Q: The target is region 4 of sigma-70 from Paludibacter jiangxiensis: MLQKHPKAMETTKRKSKKKAVIQRNTYTADQRAKARRYYLMGLNLQEISILLDNAPVRTIEKWQIKEQWAALREIEPIKARALSLQAAGKSYTEIAETLSINRTTVWRYLKQAKSTDKM

The starting nanobody, numbered sequentially along its chain: EVQLVESGGGLVQPGGSLRLSCAASDYSFIINLAGWYRQAPGKGREFVAAISSSGQTFYADSVKGRFTISRDNSKNTVYLQMNSLRAEDTAVYYCAAAIEGYPDGVYWGQGTQVTVSS

In silico complex, binder last:
């Protein structure tokens, strides 16, 4: 068995063959919103691609950058915690101290949450 | 109204096991993705595992081979079986879900404490 490190073997392993699964790349706003929620739940772009029927990772990455999903994911659990503390009767000041954020930020998070009454 | 209720947390010795449950308040909700997350004191919330409506599973590298996520669609319940627990698994564990027809965000449970201590 004479294996002399042929570079040509690496080119045959490139995953370009998998891209033939995606025949059309038109994506609705609904599919983009699903991808955003999956990202907020911590999935990486490849995992999101799987759930969107192998949507191209590059397309999902463009959405993630344009809509700043990384920043949204950082604040999502803090906003959820602020809502829980308010429901438990905590003041904005107490919430701010508990979460180590400004009272103005607490007010903004809770104001945004009140607009979700349609849930 | 969507509500997620976690249960099954507790104190366990290293090497032990726990099973967490997360139940949705209404069986009519279709959960597109459900997941488990954890937050240790002084740290950010960390992804642990997720399961799709079709049963596809995803795991953080730190828990692969030790934790198993599953779901029972008839009860709208998601489970996290945690085996071979270690001290670094100590955290509050939260479940979360993306629900069909509810586009505005992710729904989170209140959390359940898991403590691994000898």
């Amino acid at each position: 068995m004479l294996q002399k490190h042929p570079k040509a073997m690496e080119t045959t392993k490139r995953k370009s063959k998998k891209k033939a699964v995606i025949q059309r790349n038109t994506y609705t706003a609904d599919q983009r919103a699903k991808a955003r929620r999956y990202y907020l739940m911590g999935l990486n772009l490849q995992e999101i691609s799987i759930l969107l029927d192998n949507a191209p990772v590059r397309t999902i990455e463009k959405w993630q950058i344009k809509e700043q999903w990384a920043a949204l994911r950082e604040i999502e659990p803090i906003k959820a915690r602020a809502l829980s503390l308010q429901a438990a009767g905590k003041s904005y000041t107490e919430i701010a101290e508990t979460l180590s954020i400004n009272r103005t930020t607490v007010w903004r998070y809770l104001k945004q949450a009140k607009s979700t009454d349609k849930m | 109204e969507v509500q997620l209720v976690e249960s099954g947390g507790g104190l366990v010795q290293p090497g032990g096991s726990l099973r967490l449950s997360c139940a949705a308040s209404d069986y009519s909700f279709i959960i597109n993705l459900a997941g488990w997350y954890r937050q240790a004191p002084g740290k950010g919330r960390e992804f642990v595992a997720a399961i799709s409506s079709s049963g596809q599973t995803f795991y953080a590298d730190s828990v692969k081979g030790r934790f198993t996520i599953s779901r029972d669609n008839s009860k709208n319940t998601v489970y996290l079986q945690m085996n071979s627990l270690r001290a670094e698994d100590t955290a509050v564990y939260y479940c979360a879900a993306a629900i069909e027809g509810y586009p505005d965000g992710v729904y989170w449970g209140q959390g359940t404490q898991v403590t691994v201590s000898s």

A: None of these binders has been made or tested; structures and binding effects alike are predictions.

Q: Can the nanobody's Phe58→Leu + Val106→Phe mutant out-bind the starting template in the predictions?

A: No, it falls far short. Phe58 in CDR2 lies against target Leu43, Glu47 and Leu51, and Val106 in CDR3 against target Arg37, Leu40 and Met41. Both swaps stay hydrophobic but change shape, and the mutant finds no reliable placement.

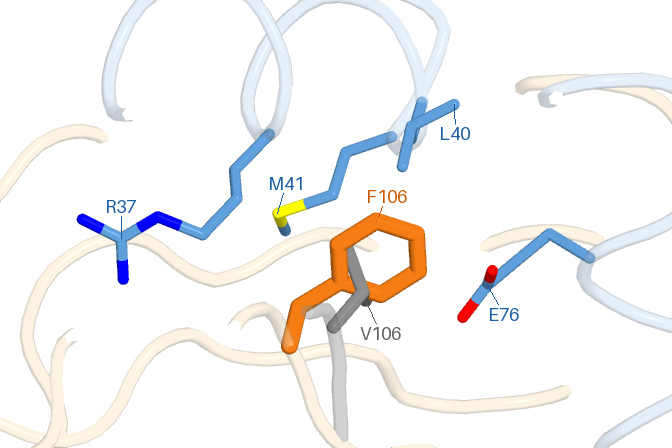
Val106→Phe beside target Arg37, Leu40 and Met41, with the old side chain gray, the new orange and target residues blue. Only one of the repeated predictions is pictured each time, with dashes for its possible hydrogen bonds; the text counts only contacts that most of the models share.

Q: Is Ala50→Pro + Ala98→Asp predicted to bind worse than the template?

A: No, better, and it becomes the template. In CDR2, Pro50 rests on target Leu43, which alanine only grazed. In CDR3, Ala98 simply lay against target Arg37; Asp98 adds a salt bridge to it and touches target Tyr38. Closer packing and charge pairing may both help, though the binder also shifts, trading contacts elsewhere.

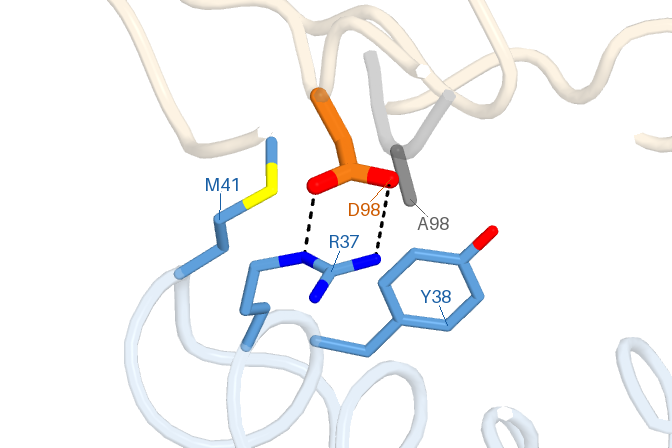
Ala98→Asp with target Arg37, Tyr38 and Met41.

Q: Tell me if Asn32→Trp + Asp98→His compromises predicted binding.

A: Yes, severely, and no trustworthy pose emerges. Asn32 in CDR1 only brushes target Lys34, Arg37 and Tyr38, and tryptophan may be too bulky there. Histidine also removes the negative charge that pairs with target Arg37.

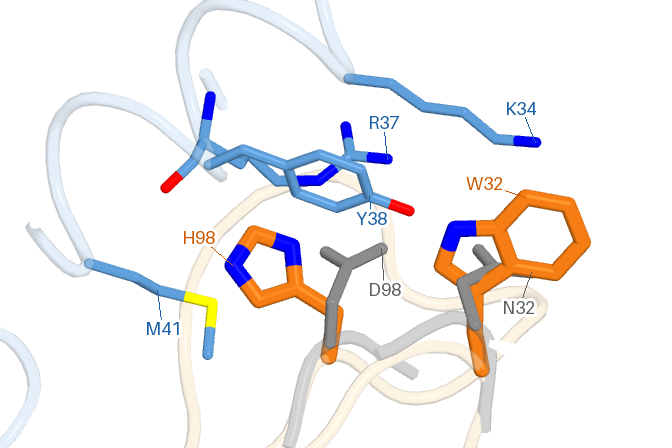
Asn32→Trp + Asp98→His near target Lys34, Arg37 and Tyr38.

Q: Is Leu33→Tyr + Gly101→Asn predicted to make the binder stickier?

A: No, far less sticky, with no dependable pose. Leu33 in CDR1 nestles among target Tyr38, Met41, Leu43 and Leu51, a greasy patch that a larger, more polar ring may fit poorly. Gly101 has no lasting contact, but replacing it could restrict CDR3's backbone.

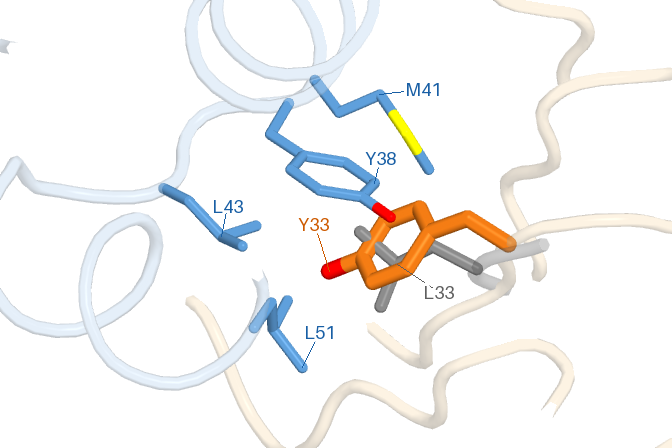
Leu33→Tyr among target Tyr38, Met41, Leu43 and Leu51.

Q: Which direction does predicted binding move with Ala96→Leu + Asp98→Val?

A: Steeply downward, leaving the pose uncertain. Ala96 in CDR3 just reaches target Met41, perhaps with little room for leucine, and valine cannot form a salt bridge with target Arg37.

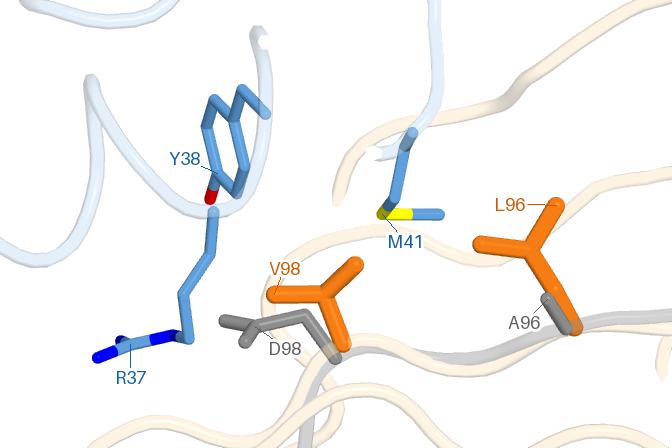
Ala96→Leu + Asp98→Val near target Arg37, Tyr38 and Met41.

Q: Can Ser52→Trp + Val106→Leu out-bind the template in the predictions?

A: No, it falls short. Ser52 in CDR2 skims target Leu51, whereas tryptophan covers target Leu43 and Leu51. Leu106 adds target Leu40 to valine's partners, Arg37 and Met41. However, the binder's Gln56 and Phe58 both lose target Leu51, and Phe58 loses Ile50 too, so the new ring may be displacing useful neighbors.

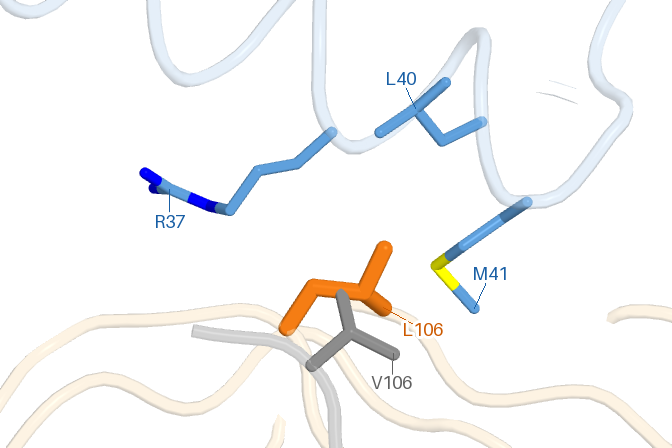
Val106→Leu with target Arg37, Leu40 and Met41.

Q: Is Asn32→Asp + Asp98→Ala expected to bind worse than the template?

A: Yes, much worse. Asp32 gains a hydrogen bond to target Tyr38, but Ala98 keeps only simple contact with target Arg37. The binder shifts, and its Trp108 loses target Arg81 and Ser84. An acid at 32 apparently cannot stand in for one at 98.

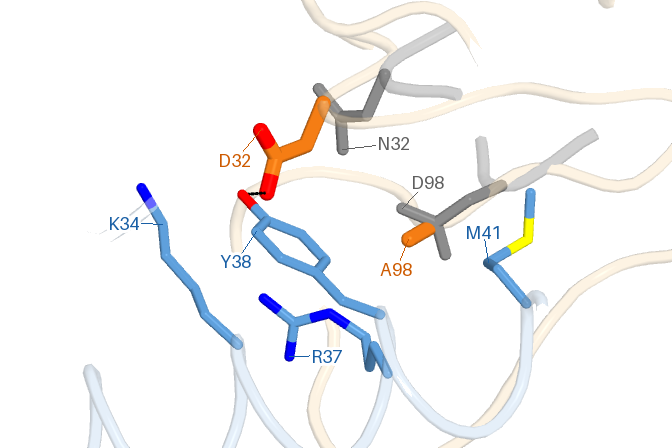
Asn32→Asp + Asp98→Ala near target Lys34, Arg37 and Tyr38.

Q: Tell me if Leu33→Trp + Ser52→Arg compromises modelled binding.

A: Yes, badly, with no convincing placement. Tryptophan may overfill Leu33's hydrophobic seat, while arginine puts a long, charged side chain where serine sat beside nonpolar target Leu51. Either could be responsible.

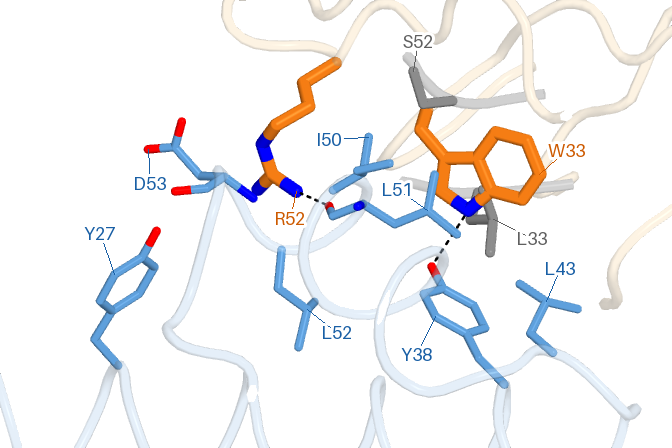
Leu33→Trp + Ser52→Arg near target Tyr38, Leu43 and Leu51.

Q: Is Ala96→Arg + Gly101→Leu expected to make the binder stickier?

A: No, far less sticky, and its position is unresolved. Arginine brings bulk and charge next to target Met41, with the like-charged target Arg37 nearby. Leucine also takes away glycine's flexibility in CDR3.

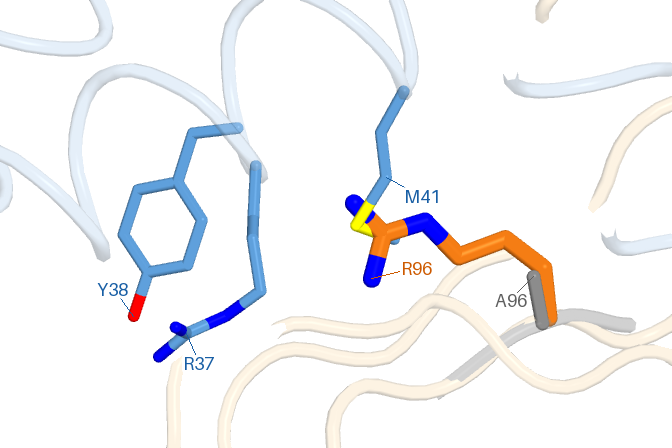
Ala96→Arg near target Arg37, Tyr38 and Met41.

Q: Which direction does computed binding move with Gly101→Ser + Val106→Arg?

A: Sharply downward, without a credible pose. Val106 touches target Arg37 and Met41, so arginine there could meet repulsion while replacing a hydrophobic contact. Gly101 has again changed alongside an interface residue, leaving its own importance unclear.

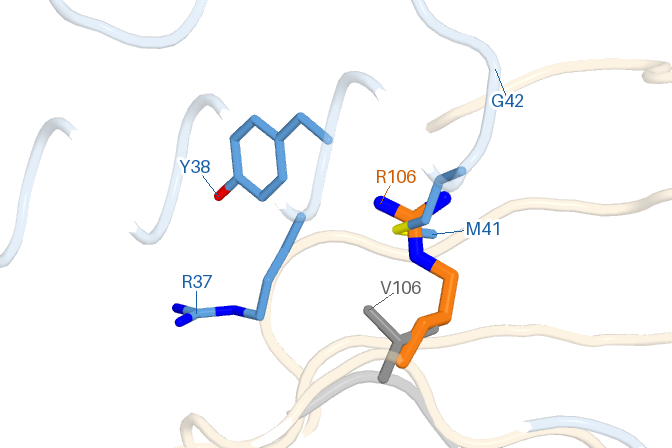
Val106→Arg near target Arg37, Tyr38 and Met41.

Q: Can Leu33→Tyr + Phe58→His out-bind the template in the predictions?

A: No, it falls far short and has no reliable pose. Phe58 lies across target Glu47, Ile50 and Leu51, and the smaller, polar histidine would likely cover them less well. Every aromatic replacement of Leu33 has also fared badly, though always with a second swap.

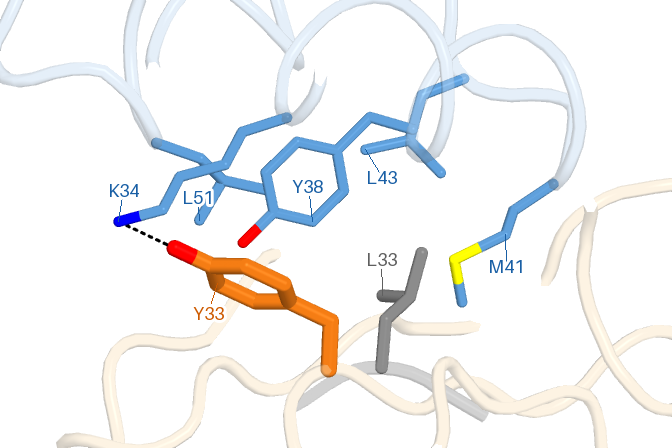
Leu33→Tyr with target Tyr38, Met41, Leu43 and Leu51.

Q: Is Asp104→Arg + Tyr107→Leu predicted to bind worse than the template?

A: No, better, and both CDR3 swaps carry forward. Neither old residue holds a lasting contact, nor does Arg104, and Leu107 only brushes target Ser84, so direct contacts don't explain the gain. Elsewhere, the binder's framework adds Gln3 against target Ala88, Phe47 against target Met41, and a hydrogen bond from Gln110 to target Lys90.

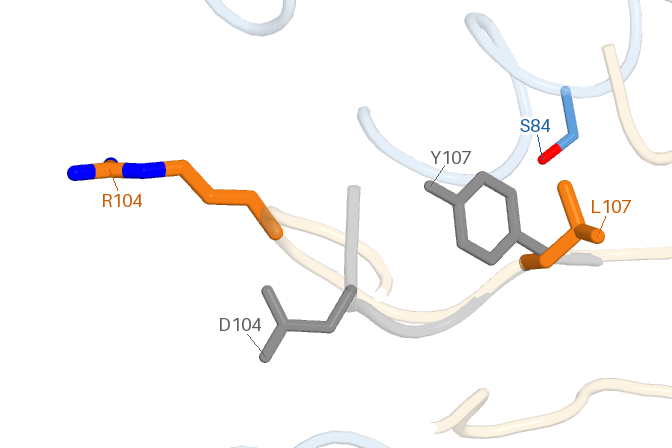
Asp104→Arg + Tyr107→Leu with target Ser84.

Q: Tell me if Phe58→Tyr + Val106→Phe compromises predicted binding.

A: Yes, heavily, and the pose becomes uncertain. Tyrosine adds a hydroxyl to the ring lying on target Glu47, Ile50 and Leu51, while phenylalanine replaces a valine resting on target Met41. Both mutants carrying Phe106 also alter position 58, so the blame cannot be divided.

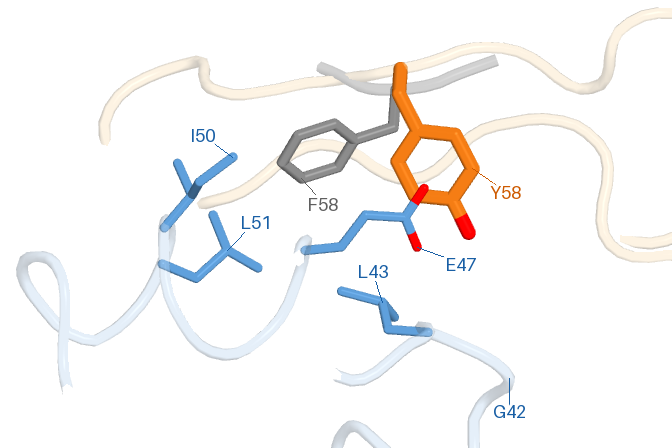
Phe58→Tyr near target Glu47, Ile50 and Leu51.

Q: Is Val106→Trp + Leu107→Thr predicted to make the binder stickier?

A: Yes, stickier, making this the new template. Valine reached only target Met41; tryptophan spans target Arg37, Leu40, Met41 and Ala80. Thr107 hydrogen-bonds to target Ser84, which leucine merely grazed. Broad packing and a polar match plausibly both contribute, and the binder's Glu100 gains a salt bridge to target Lys34.

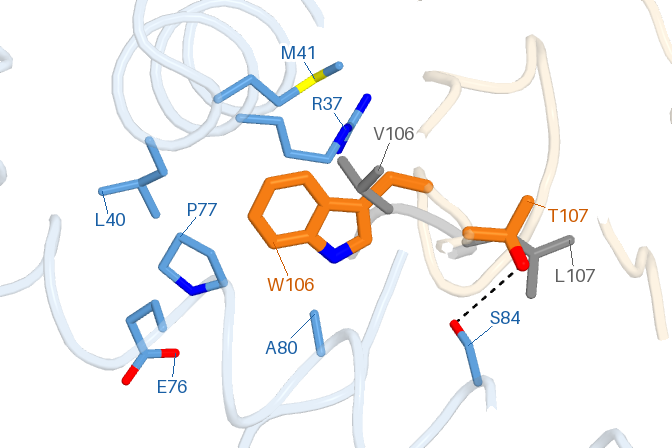
Val106→Trp + Leu107→Thr with target Arg37, Leu40, Met41, Ala80 and Ser84.

Q: Which direction does modelled binding move with Ser52→Pro + Arg104→Tyr?

A: Far downward, with no dependable placement. In the current template, Arg104 lies against target Leu83 and forms a salt bridge with target Asp117, which tyrosine cannot supply. Proline, replacing the serine near target Leu51, might also distort CDR2.

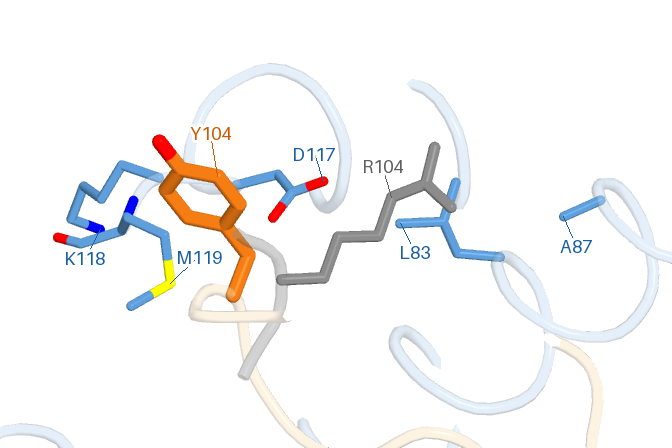
Arg104→Tyr near target Leu83, Asp117 and Lys118.

Q: Can Arg104→Pro + Trp106→Phe out-bind the template in the predictions?

A: No, it falls well short, a large drop. Pro104 loses target Leu83 and the Asp117 salt bridge. Phe106 keeps target Leu40 and Met41 and picks up Pro77, but gives up Arg37 and Ala80, suggesting that the smaller ring cannot span the same surface. The binder's Arg45 also ends up near target Arg81, a like charge.

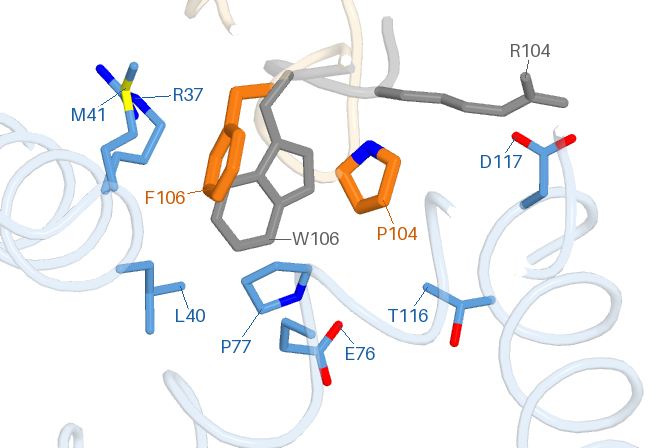
Arg104→Pro + Trp106→Phe with target Arg37, Leu40, Met41, Pro77 and Asp117.

Q: Is Ala96→Val + Asp98→Asn expected to bind worse than the template?

A: Yes, far worse, with no trustworthy pose. Asparagine has roughly aspartate's shape but lacks the charge that pairs with target Arg37. That suggests the charge matters, although valine could also crowd target Met41, which Ala96 only skims.

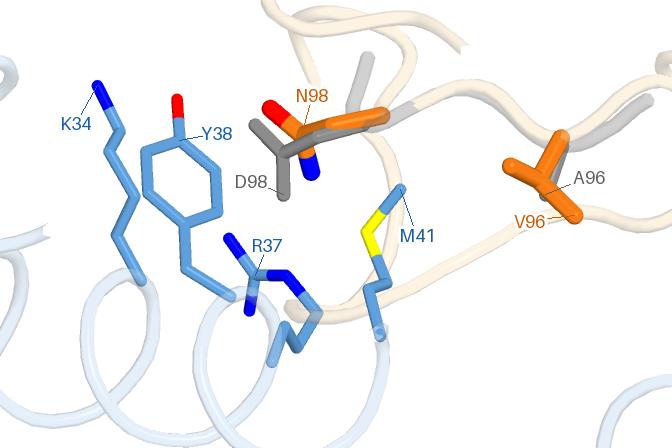
Ala96→Val + Asp98→Asn near target Arg37, Tyr38 and Met41.

Q: Tell me if Ser52→Ala + Pro103→Leu compromises computed binding.

A: Yes, greatly. Ala52 grazes target Leu51 just as serine does. Pro103 brushes target Lys118, and leucine adds only faint contact with target Asp117 and Met119. Elsewhere, the binder's Arg45 loses its hydrogen bond to target Arg73, and Gly109 and Gln110 lose theirs to target Arg81. Proline may help hold CDR3 in shape, but the local contacts don't account for the drop.

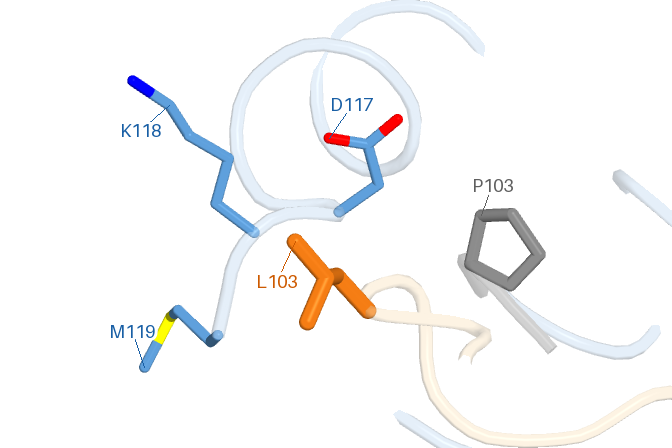
Pro103→Leu with target Asp117, Lys118 and Met119.

Q: Which design comes out best overall?

A: The template carrying Ala50→Pro + Ala98→Asp + Asp104→Arg + Val106→Trp + Tyr107→Thr, predicted to bind far better than the start: EVQLVESGGGLVQPGGSLRLSCAASDYSFIINLAGWYRQAPGKGREFVAPISSSGQTFYADSVKGRFTISRDNSKNTVYLQMNSLRAEDTAVYYCAADIEGYPRGWTWGQGTQVTVSS

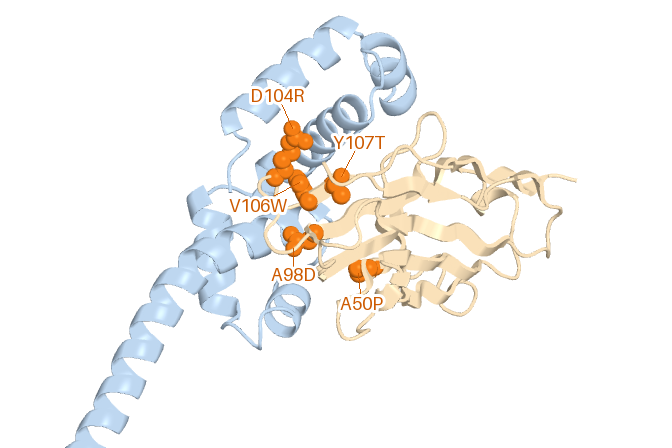
The whole final complex, with the target pale blue, the binder pale orange and side chains differing from the start as orange spheres.

Q: What does this target want from a binder?

A: The predictions favor well-fitted hydrophobic cover over target Tyr38, Leu40, Met41, Leu43 and Leu51, supplied by the binder's Leu33, Phe47, Pro50, Phe58 and broad Trp106. Around that, they favor matched charges: acids at binder positions 98 and 100 for target Arg37 and Lys34, and arginine at 104 for target Asp117.

A small hydrogen-bonding side chain at 107 suits target Ser84. The binder's framework matters too, with Tyr37 bonding to the backbone of target Met41, and Trp108, Gly109 and Gln110 holding the helix around target Arg81.

The predictions disfavor removing the charge at binder positions 98 or 104, putting aromatics at 33, enlarging Ala96, placing arginine at 106, and replacing Ser52, Phe58, Gly101 or Pro103. Because every swap comes paired with another, these are patterns across mutants, and no single swap's effect is isolated.